# Changing a minibinder against a bacterial GNAT-family N-acetyltransferase

Target N-acetyltransferase: MDVRTIGVDDLDLICQHREAMFQEAGFAPGTLRTMTDHFRAWLRPRLADGSYFGFLLTDAGRPVAGIGLMLVDWPPHPAHPTQDRRGYVLNVYVAPTRRRRGLAQQLMALAEAEFARRGVEFAVLHATEAGRPLYQRSGWNQTSEMSKVIAPPAQ

Starting binder, 78 residues: SVNLSKVMKLGKKFARENSGKSEKEFLAALNAKLEKFKKEFEKLAKKPSKEFKYDAVAFLVGFRAFSSNEYQRLQAER

Computed backbone of the complex, before any changes:
């Protein structure tokens, strides 16, 4: 299993990972098609300038798992009192046939080290129910974030 | 700059060499190893640049996480 940094040529693969993740979470195909079209347009410039970064795990050159990383603007906070940004982890995906082999844990360790390399003191993610035990074993803490749908997406 | 793929390999190797230890003993060995690395980094740079400082932190953070993850994986396989 080899580690590769994501690049501009990984655009479609990242879109596939994100869509598959939400498909497994039960979102409707029409919603996902709309999301993926907008996400691809959003992602392309961010891969080019590196504001979306991350890693792929490859087996004989074939990607089998991936993780996306970003820095997000955030006011100084007790968790990072001198910094105006925090790390954000997204699009953690492992091919179904490769699960339960510690690959997601490897990706999370890479994320932690990369944020440390960039001087980031605090990072967050939004866990699926299935992913929560993994993140807790890796030292991630559940928080009190609350969410509300203000205006449901058009049907 | 720090090569995270190499750090991952080093961390996994440390976990395998110490896989026979209890969790408490493993953590003690890991902390001792990390302190050794910290002292080596301090010897390499009297007035370290910001880049060197972050690279050193990334190495330590990565080594700890890769070692801990591999140790836990090896225990679960027992």
């Amino acid at each position: 299993m080899d580690v590769r940094t994501i690049g501009v040529d990984d655009l479609d693969l990242i879109c596939q990972h994100r869509e598959a993740m939400f498909q497994e979470a039960g979102f409707a195909p029409g919603t996902l098609r709309t999301m993926t079209d907008h996400f691809r347009a959003w992602l392309r410039p961010r891969l080019a300038d590196g504001s979306y970064f991350g890693f792929l795990l490859t087996d004989a050159g074939r990607p089998v798992a991936g993780i996306g990383l970003m820095l997000v603007d955030w006011p100084p906070h007790p968790a990072h009192p001198t910094q105006d940004r925090r790390g954000y982890v997204l699009n953690v995906y492992v091919a179904p046939t490769r699960r339960r082999r510690g690959l997601a844990q490897q990706l999370m360790a890479l994320a932690e080290a990369e944020f440390a390399r960039r001087g980031v003191e605090f990072a967050v993610l939004h866990a699926t129910e299935a992913g929560r035990p993994l993140y807790q074993r890796s030292g991630w803490n559940q928080t009190s974030e609350m969410s509300k749908v203000i205006a449901p997406p058009a049907q | 700059s720090v090569n995270l793929s190499k750090v991952m390999k080093l961390g996994k190797k440390f976990a395998r060499e110490n896989s026979g230890k209890s969790e408490k003993e493993f953590l003690a060995a890991l902390n001792a190893k990390l302190e050794k690395f910290k002292k080596e980094f301090e010897k390499l740079a009297k007035k370290p640049s910001k880049e060197f400082k972050y690279d050193a932190v990334a190495f330590l953070v990565g080594f700890r996480a890769f070692s801990s993850n591999e140790y836990q994986r090896l225990q679960a396989e027992r």

The site centers on a target helix running from Q105 to R117, whose small alanines (A109, A113, A116) lie among larger side chains. Beside it are strand residues D2, V3, F55 and L57. The binder approaches with its first and third helices.

All structures here are models, and every gain or loss of binding is computed rather than measured. Each mutant is built from and compared with the reference, the best design up to that point.

## Y to N at position 54

Binder Y54, in the third helix, rests against target R117 and G119. Predicted binding after the change is stronger, so this mutant becomes the reference. N54 keeps only the R117 contact. A compact polar group may suit this edge of the site better than a ring.

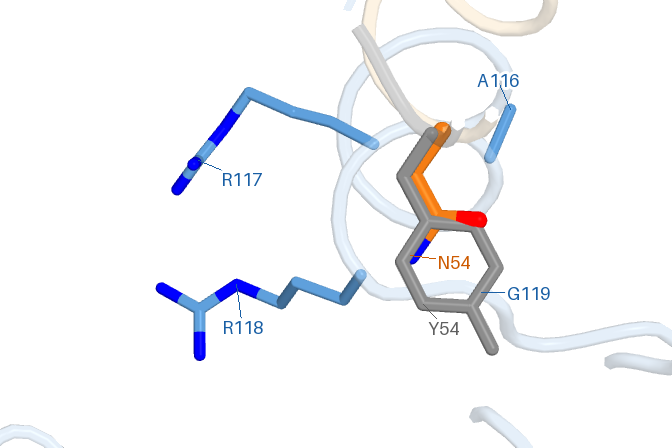
Y to N at position 54 near target R117 and G119, with the old side chain gray, the new one orange and target residues blue. Only one of the repeated predictions is pictured each time, with dashes for its possible hydrogen bonds; the description keeps to bonds found in a majority of the models.

## V to Y at position 2

Binder V2, in the opening loop, lies against target R117. The change renders the binder less potent in the prediction and is dropped. Y2 only grazes target A113, while binder L4 trades target A113 and E114 for F55. The bulky ring may unsettle this end of the binder.

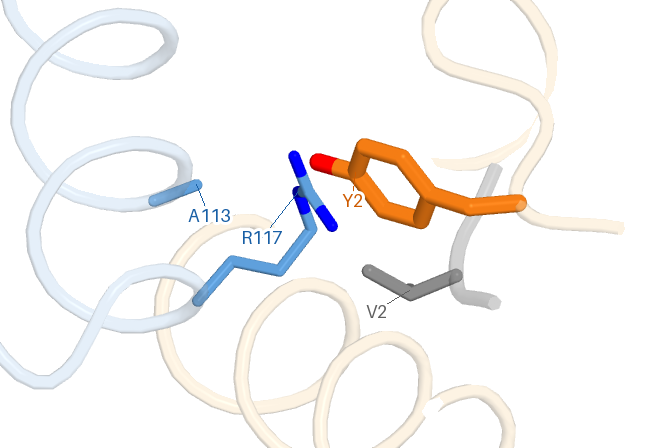
V to Y at position 2, with target A113 and R117.

## F to Q at position 66

Binder F66, in the third helix, covers target A109 and L110. The change seems to enhance predicted affinity greatly, giving a new reference. Q66 meets target Q106 and the binder shifts: its L4 moves to target F55, and its S5 hydrogen-bonds to the backbone of target V3. Removing the ring plausibly lets both helices settle better.

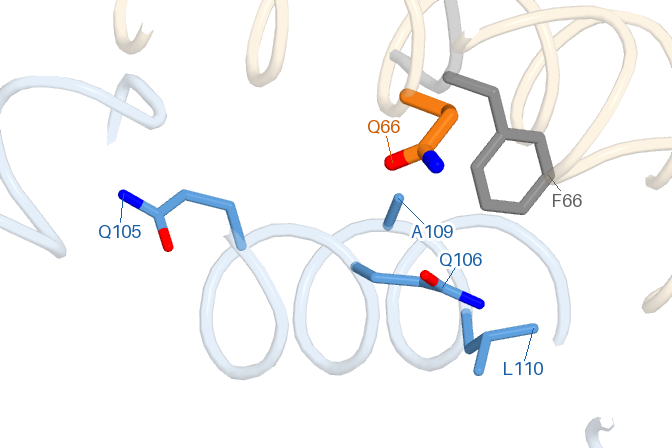
F to Q at position 66, with target Q106, A109 and L110.

## A to M at position 65

Binder A65 faces target A109 and E112. As far as modelled binding goes, the change is highly detrimental, and alanine stays. The mutant cannot be placed reliably on the target. The longer side chain may not fit this particular reference, but no contacts are available to confirm that.

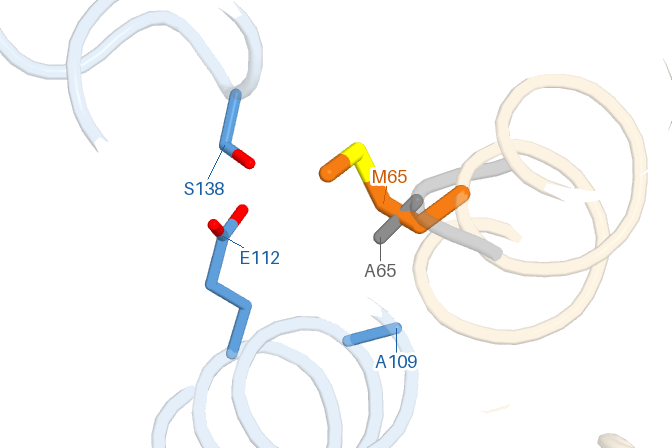
A to M at position 65, with target A109 and E112.

## R to K at position 78

R78, the binder's last residue, makes no lasting contact with the target. Computed binding after the change is about the same, and the reference stands. Lysine keeps the positive charge and likewise stays off the interface.

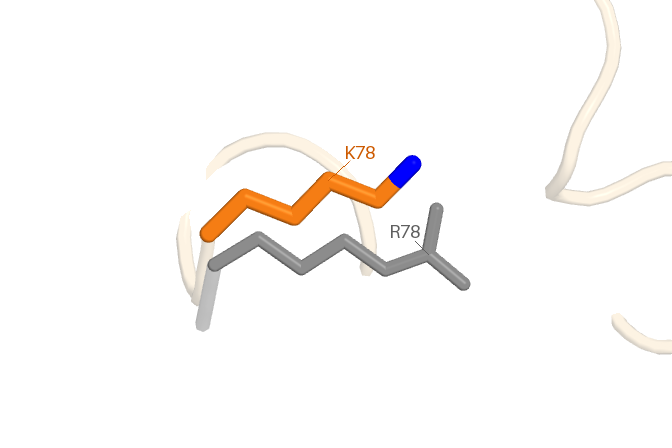
R to K at position 78, with no target residue close enough to draw.

## V to M at position 57, A to F at 58, N to D at 69 and Q to D at 72

Binder V57 and A58 touch target A116 and R117 respectively. Binder N69 hydrogen-bonds to the backbone of target Q105, and binder Q72 brushes target R137. Together the changes are predicted to render the binder far less potent, and none is kept. No dependable arrangement emerges. Crowding at 58 or losing the hydrogen-bond donor at 69 could contribute, but the effects cannot be separated.

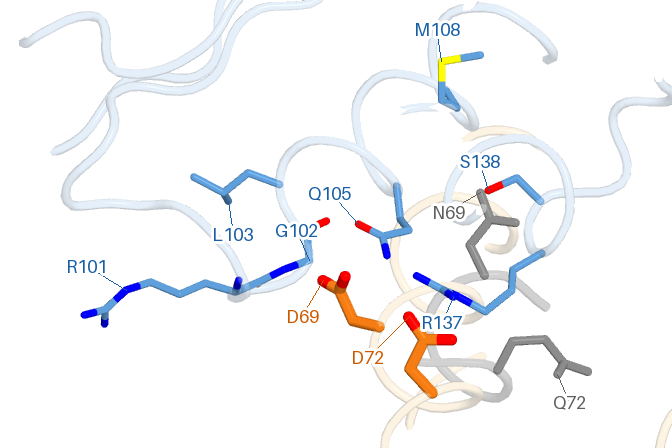
N to D at position 69 and Q to D at 72, overlaid on the reference pose near target Q105, R137 and S138.

## L to F at position 4

Binder L4, in the first helix, nestles against target F55 and L110. The change seems to diminish predicted affinity sharply, so leucine remains. The mutant's placement is uncertain. A rigid ring may be hard to accommodate where this reference holds its leucine.

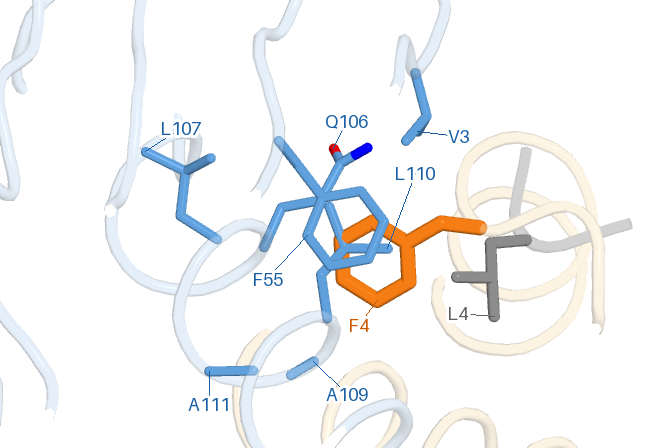
L to F at position 4, overlaid on the reference pose near target F55 and L110.

## K to L at position 12

Binder K12 has no persistent target contact in the reference. For expected binding, the change is roughly neutral and is not adopted. L12 finds no steady partner either, which probably explains why removing the charge matters little.

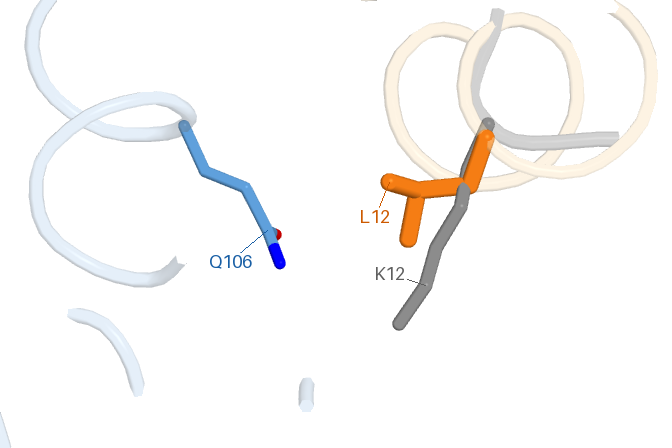
K to L at position 12, with target Q106.

## S to N at position 5

Binder S5 touches target V3 and hydrogen-bonds to its backbone. Predicted binding after the change is weaker, and serine stays. N5 preserves the bond and reaches target D2, while binder M8 loses target A109. The contacts give no clear explanation, though a larger residue may fit poorly against the strand.

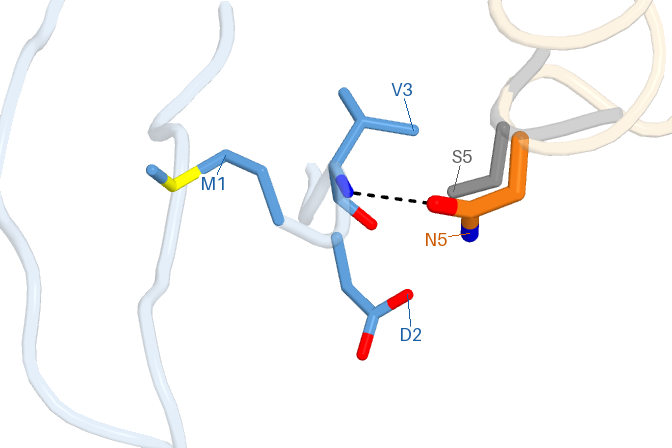
S to N at position 5, with target D2 and V3.

## S to G at position 5, K to L at 12, V to K at 57 and A to L at 65

Binder S5 bonds to target V3, and binder K12 is unengaged. In the third helix, V57 touches target A116, and A65 touches target A109 and E112. In the model, these changes render the binder more potent, and all four enter the reference.

G5 and L12 contact the target only lightly, while K57 and L65 keep their predecessors' partners. Binder V2 returns to target R117, and binder L4 to target A113 and E114. Glycine may allow closer approach, and leucine may cover more of the target helix. No single change can be credited, and the one at position 12 was neutral alone.

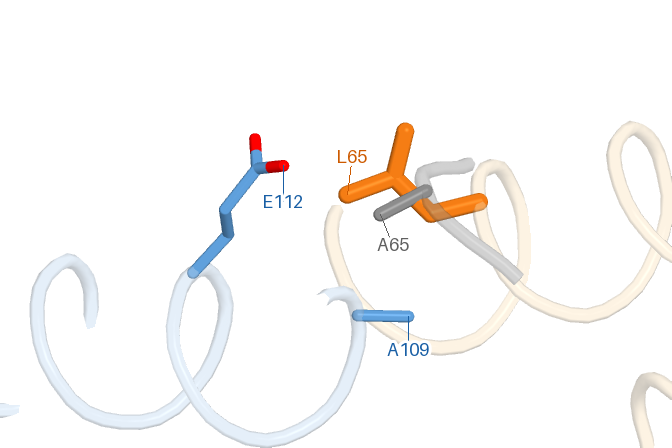
A to L at position 65, with target A109 and E112.

## M to I at position 8, Q to M at 66, N to P at 69 and R to A at 73

Binder M8 sits among target V3, L57, Q106 and L110. Binder Q66 hydrogen-bonds to the backbone of target Q106, binder N69 skims target Q105 and A109, and binder R73 lies along target R101. The combination seems to diminish computed affinity severely and is discarded. No trustworthy complex results. Methionine cannot make glutamine's hydrogen bond and proline disrupts helices, but the blame cannot be assigned from this mutant.

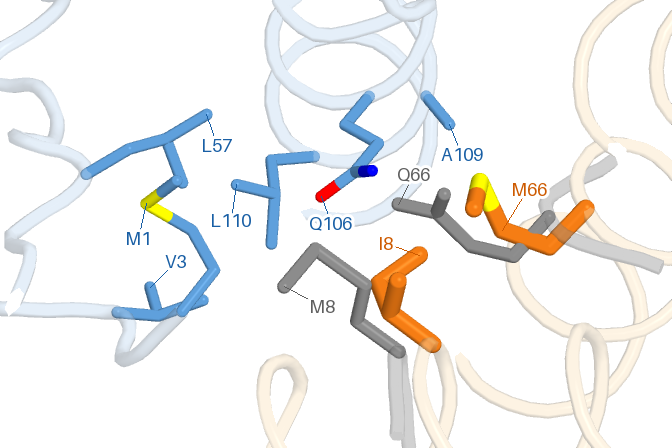
M to I at position 8 and Q to M at 66, with target V3, L57, Q106, A109 and L110.

## L to P at position 65

Binder L65 covers target A109 and E112. For predicted binding, the change is strongly detrimental, so leucine is retained. The model finds no convincing placement. Proline lacks the backbone NH needed for helical hydrogen bonding and probably distorts the third helix.

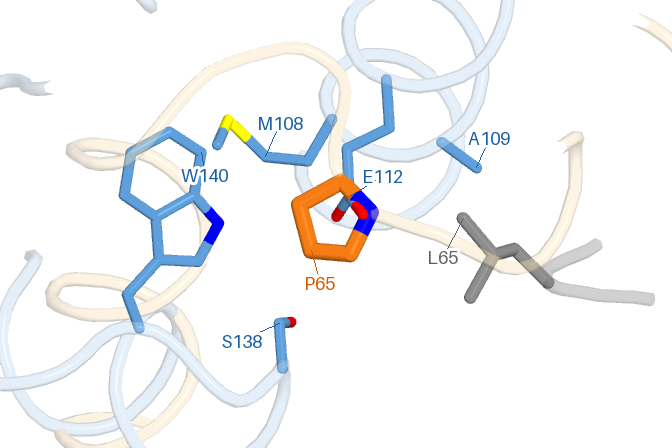
L to P at position 65, overlaid on the reference pose near target A109 and E112.

## L to Y at position 4

Binder L4 now rests on target A113 and E114. Modelled binding after the change is about the same, and the reference holds. Y4 adds target F55 and L110 and hydrogen-bonds to target E114, but binder V2 and N54 lose interactions with target R117, perhaps cancelling the gain. Tyrosine's hydroxyl or the altered reference could explain the contrast with phenylalanine.

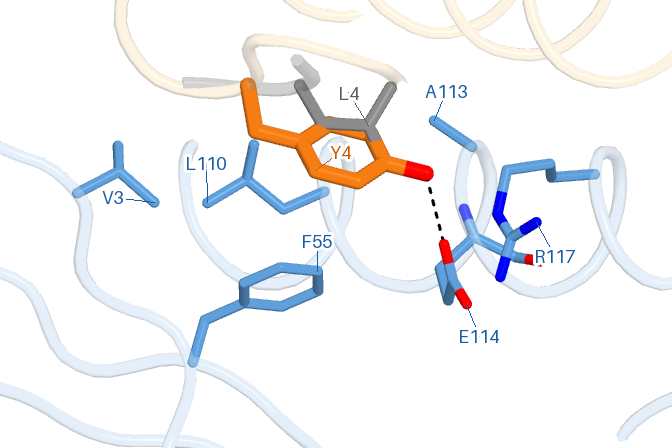
L to Y at position 4, with target F55, L110, A113 and E114.

## M to I at position 8

Binder M8 bridges target V3 and L57 on the strands and Q106 and L110 on the helix. The change is predicted to render the binder far less potent and is rejected. I8 touches only the helix residues. Shorter and branched near the backbone, isoleucine apparently lacks methionine's reach. This may also account for some of the loss in the earlier mutant containing I8.

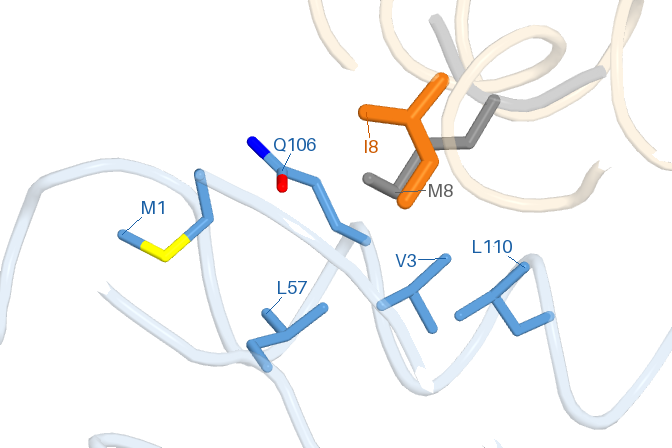
M to I at position 8, with target V3, L57, Q106 and L110.

## L to I at position 12, K to Y at 57, L to N at 65 and R to Y at 73

Binder L12 grazes target Q106, and binder K57 meets target A116. Binder L65 covers target A109 and E112, and binder R73 touches target R101. The changes seem to diminish expected affinity greatly and are not carried forward. Each position keeps its partners, with N65 now hydrogen-bonding to target E112, but binder N54 loses its bond to the target R117 backbone. Losing nonpolar cover at 65 may be costly, though nothing isolates it.

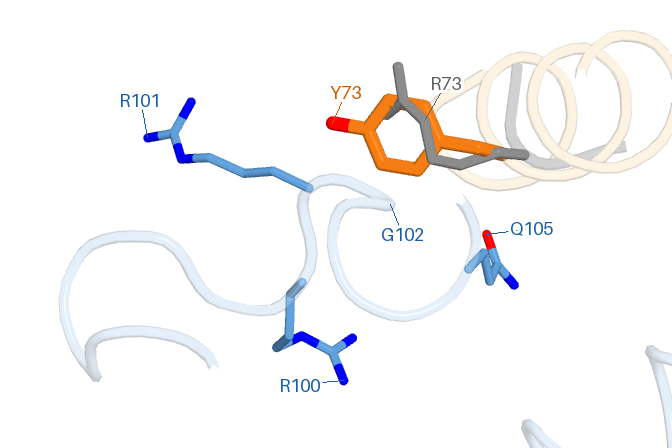
R to Y at position 73, with target R101 and Q105.

## V to M at position 61

Binder V61 sits over target E112, A113 and A116. As far as computed binding goes, the change is about neutral, and valine stays. M61 keeps target E112 and A116 but loses A113, so extra length seems to add nothing on this shallow surface.

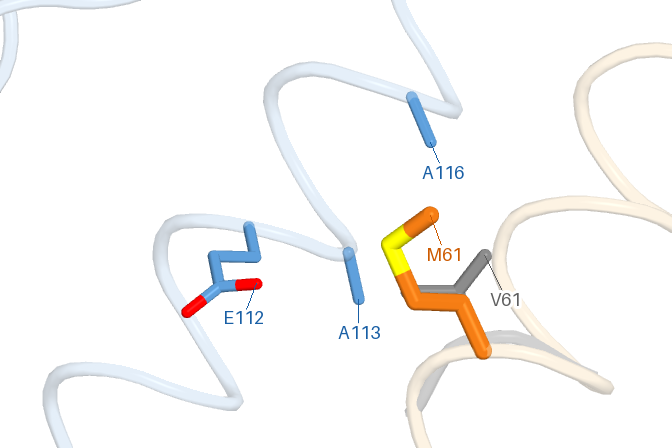
V to M at position 61, with target E112, A113 and A116.

## L to M at position 65

Binder L65 lies against target A109 and E112. Predicted binding after the change is essentially the same, leaving the reference in place. M65 has the same partners and similar nonpolar bulk. Methionine fared very poorly here before, which suggests that its fit depends on the rest of the binder.

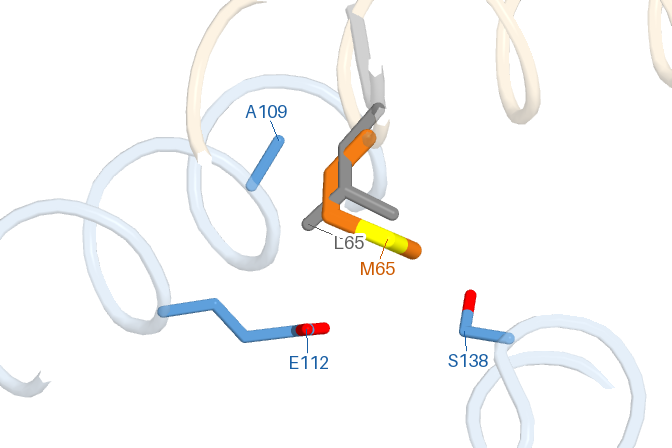
L to M at position 65, with target A109 and E112.

## The best design

Final sequence: SVNLGKVMKLGLKFARENSGKSEKEFLAALNAKLEKFKKEFEKLAKKPSKEFKNDAKAFLVGFRLQSSNEYQRLQAER

This binder carries G5, L12, N54, K57, L65 and Q66. Its interface is modelled with confidence, and its predicted binding is far stronger than the starting design's.

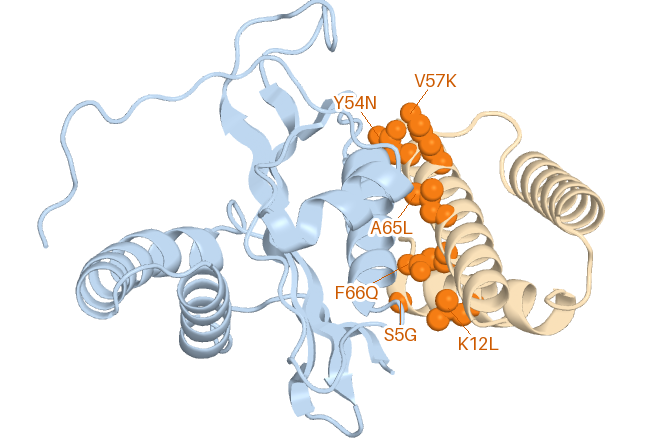
The final complex, with the target pale blue, the binder pale orange and side chains that differ from the start as orange spheres.

## What this target wants

The predictions favor a long, flexible nonpolar residue at binder position 8, spanning target V3, L57, Q106 and L110. They also favor nonpolar cover along the target helix: valine or methionine at 61 and, in the final setting, leucine or methionine at 65. Binder V2 and A58 lie against target R117, and position 4 takes leucine or tyrosine beside target A113 and E114.

At binder positions 54 and 66, polar amides are preferred to the original rings, and they end up hydrogen-bonding to the backbone of target R117 and Q106 respectively. At the margins, binder K9 forms a salt bridge with target D2, and binder R73 meets target R101.

The models argue against tyrosine at binder position 2, asparagine at 5, isoleucine at 8 and proline within the third helix. Phenylalanine at 4 also fares poorly in the one setting tried. Extra contacts alone do not ensure better predicted binding, and a side chain unsuited to one reference may be tolerated in another.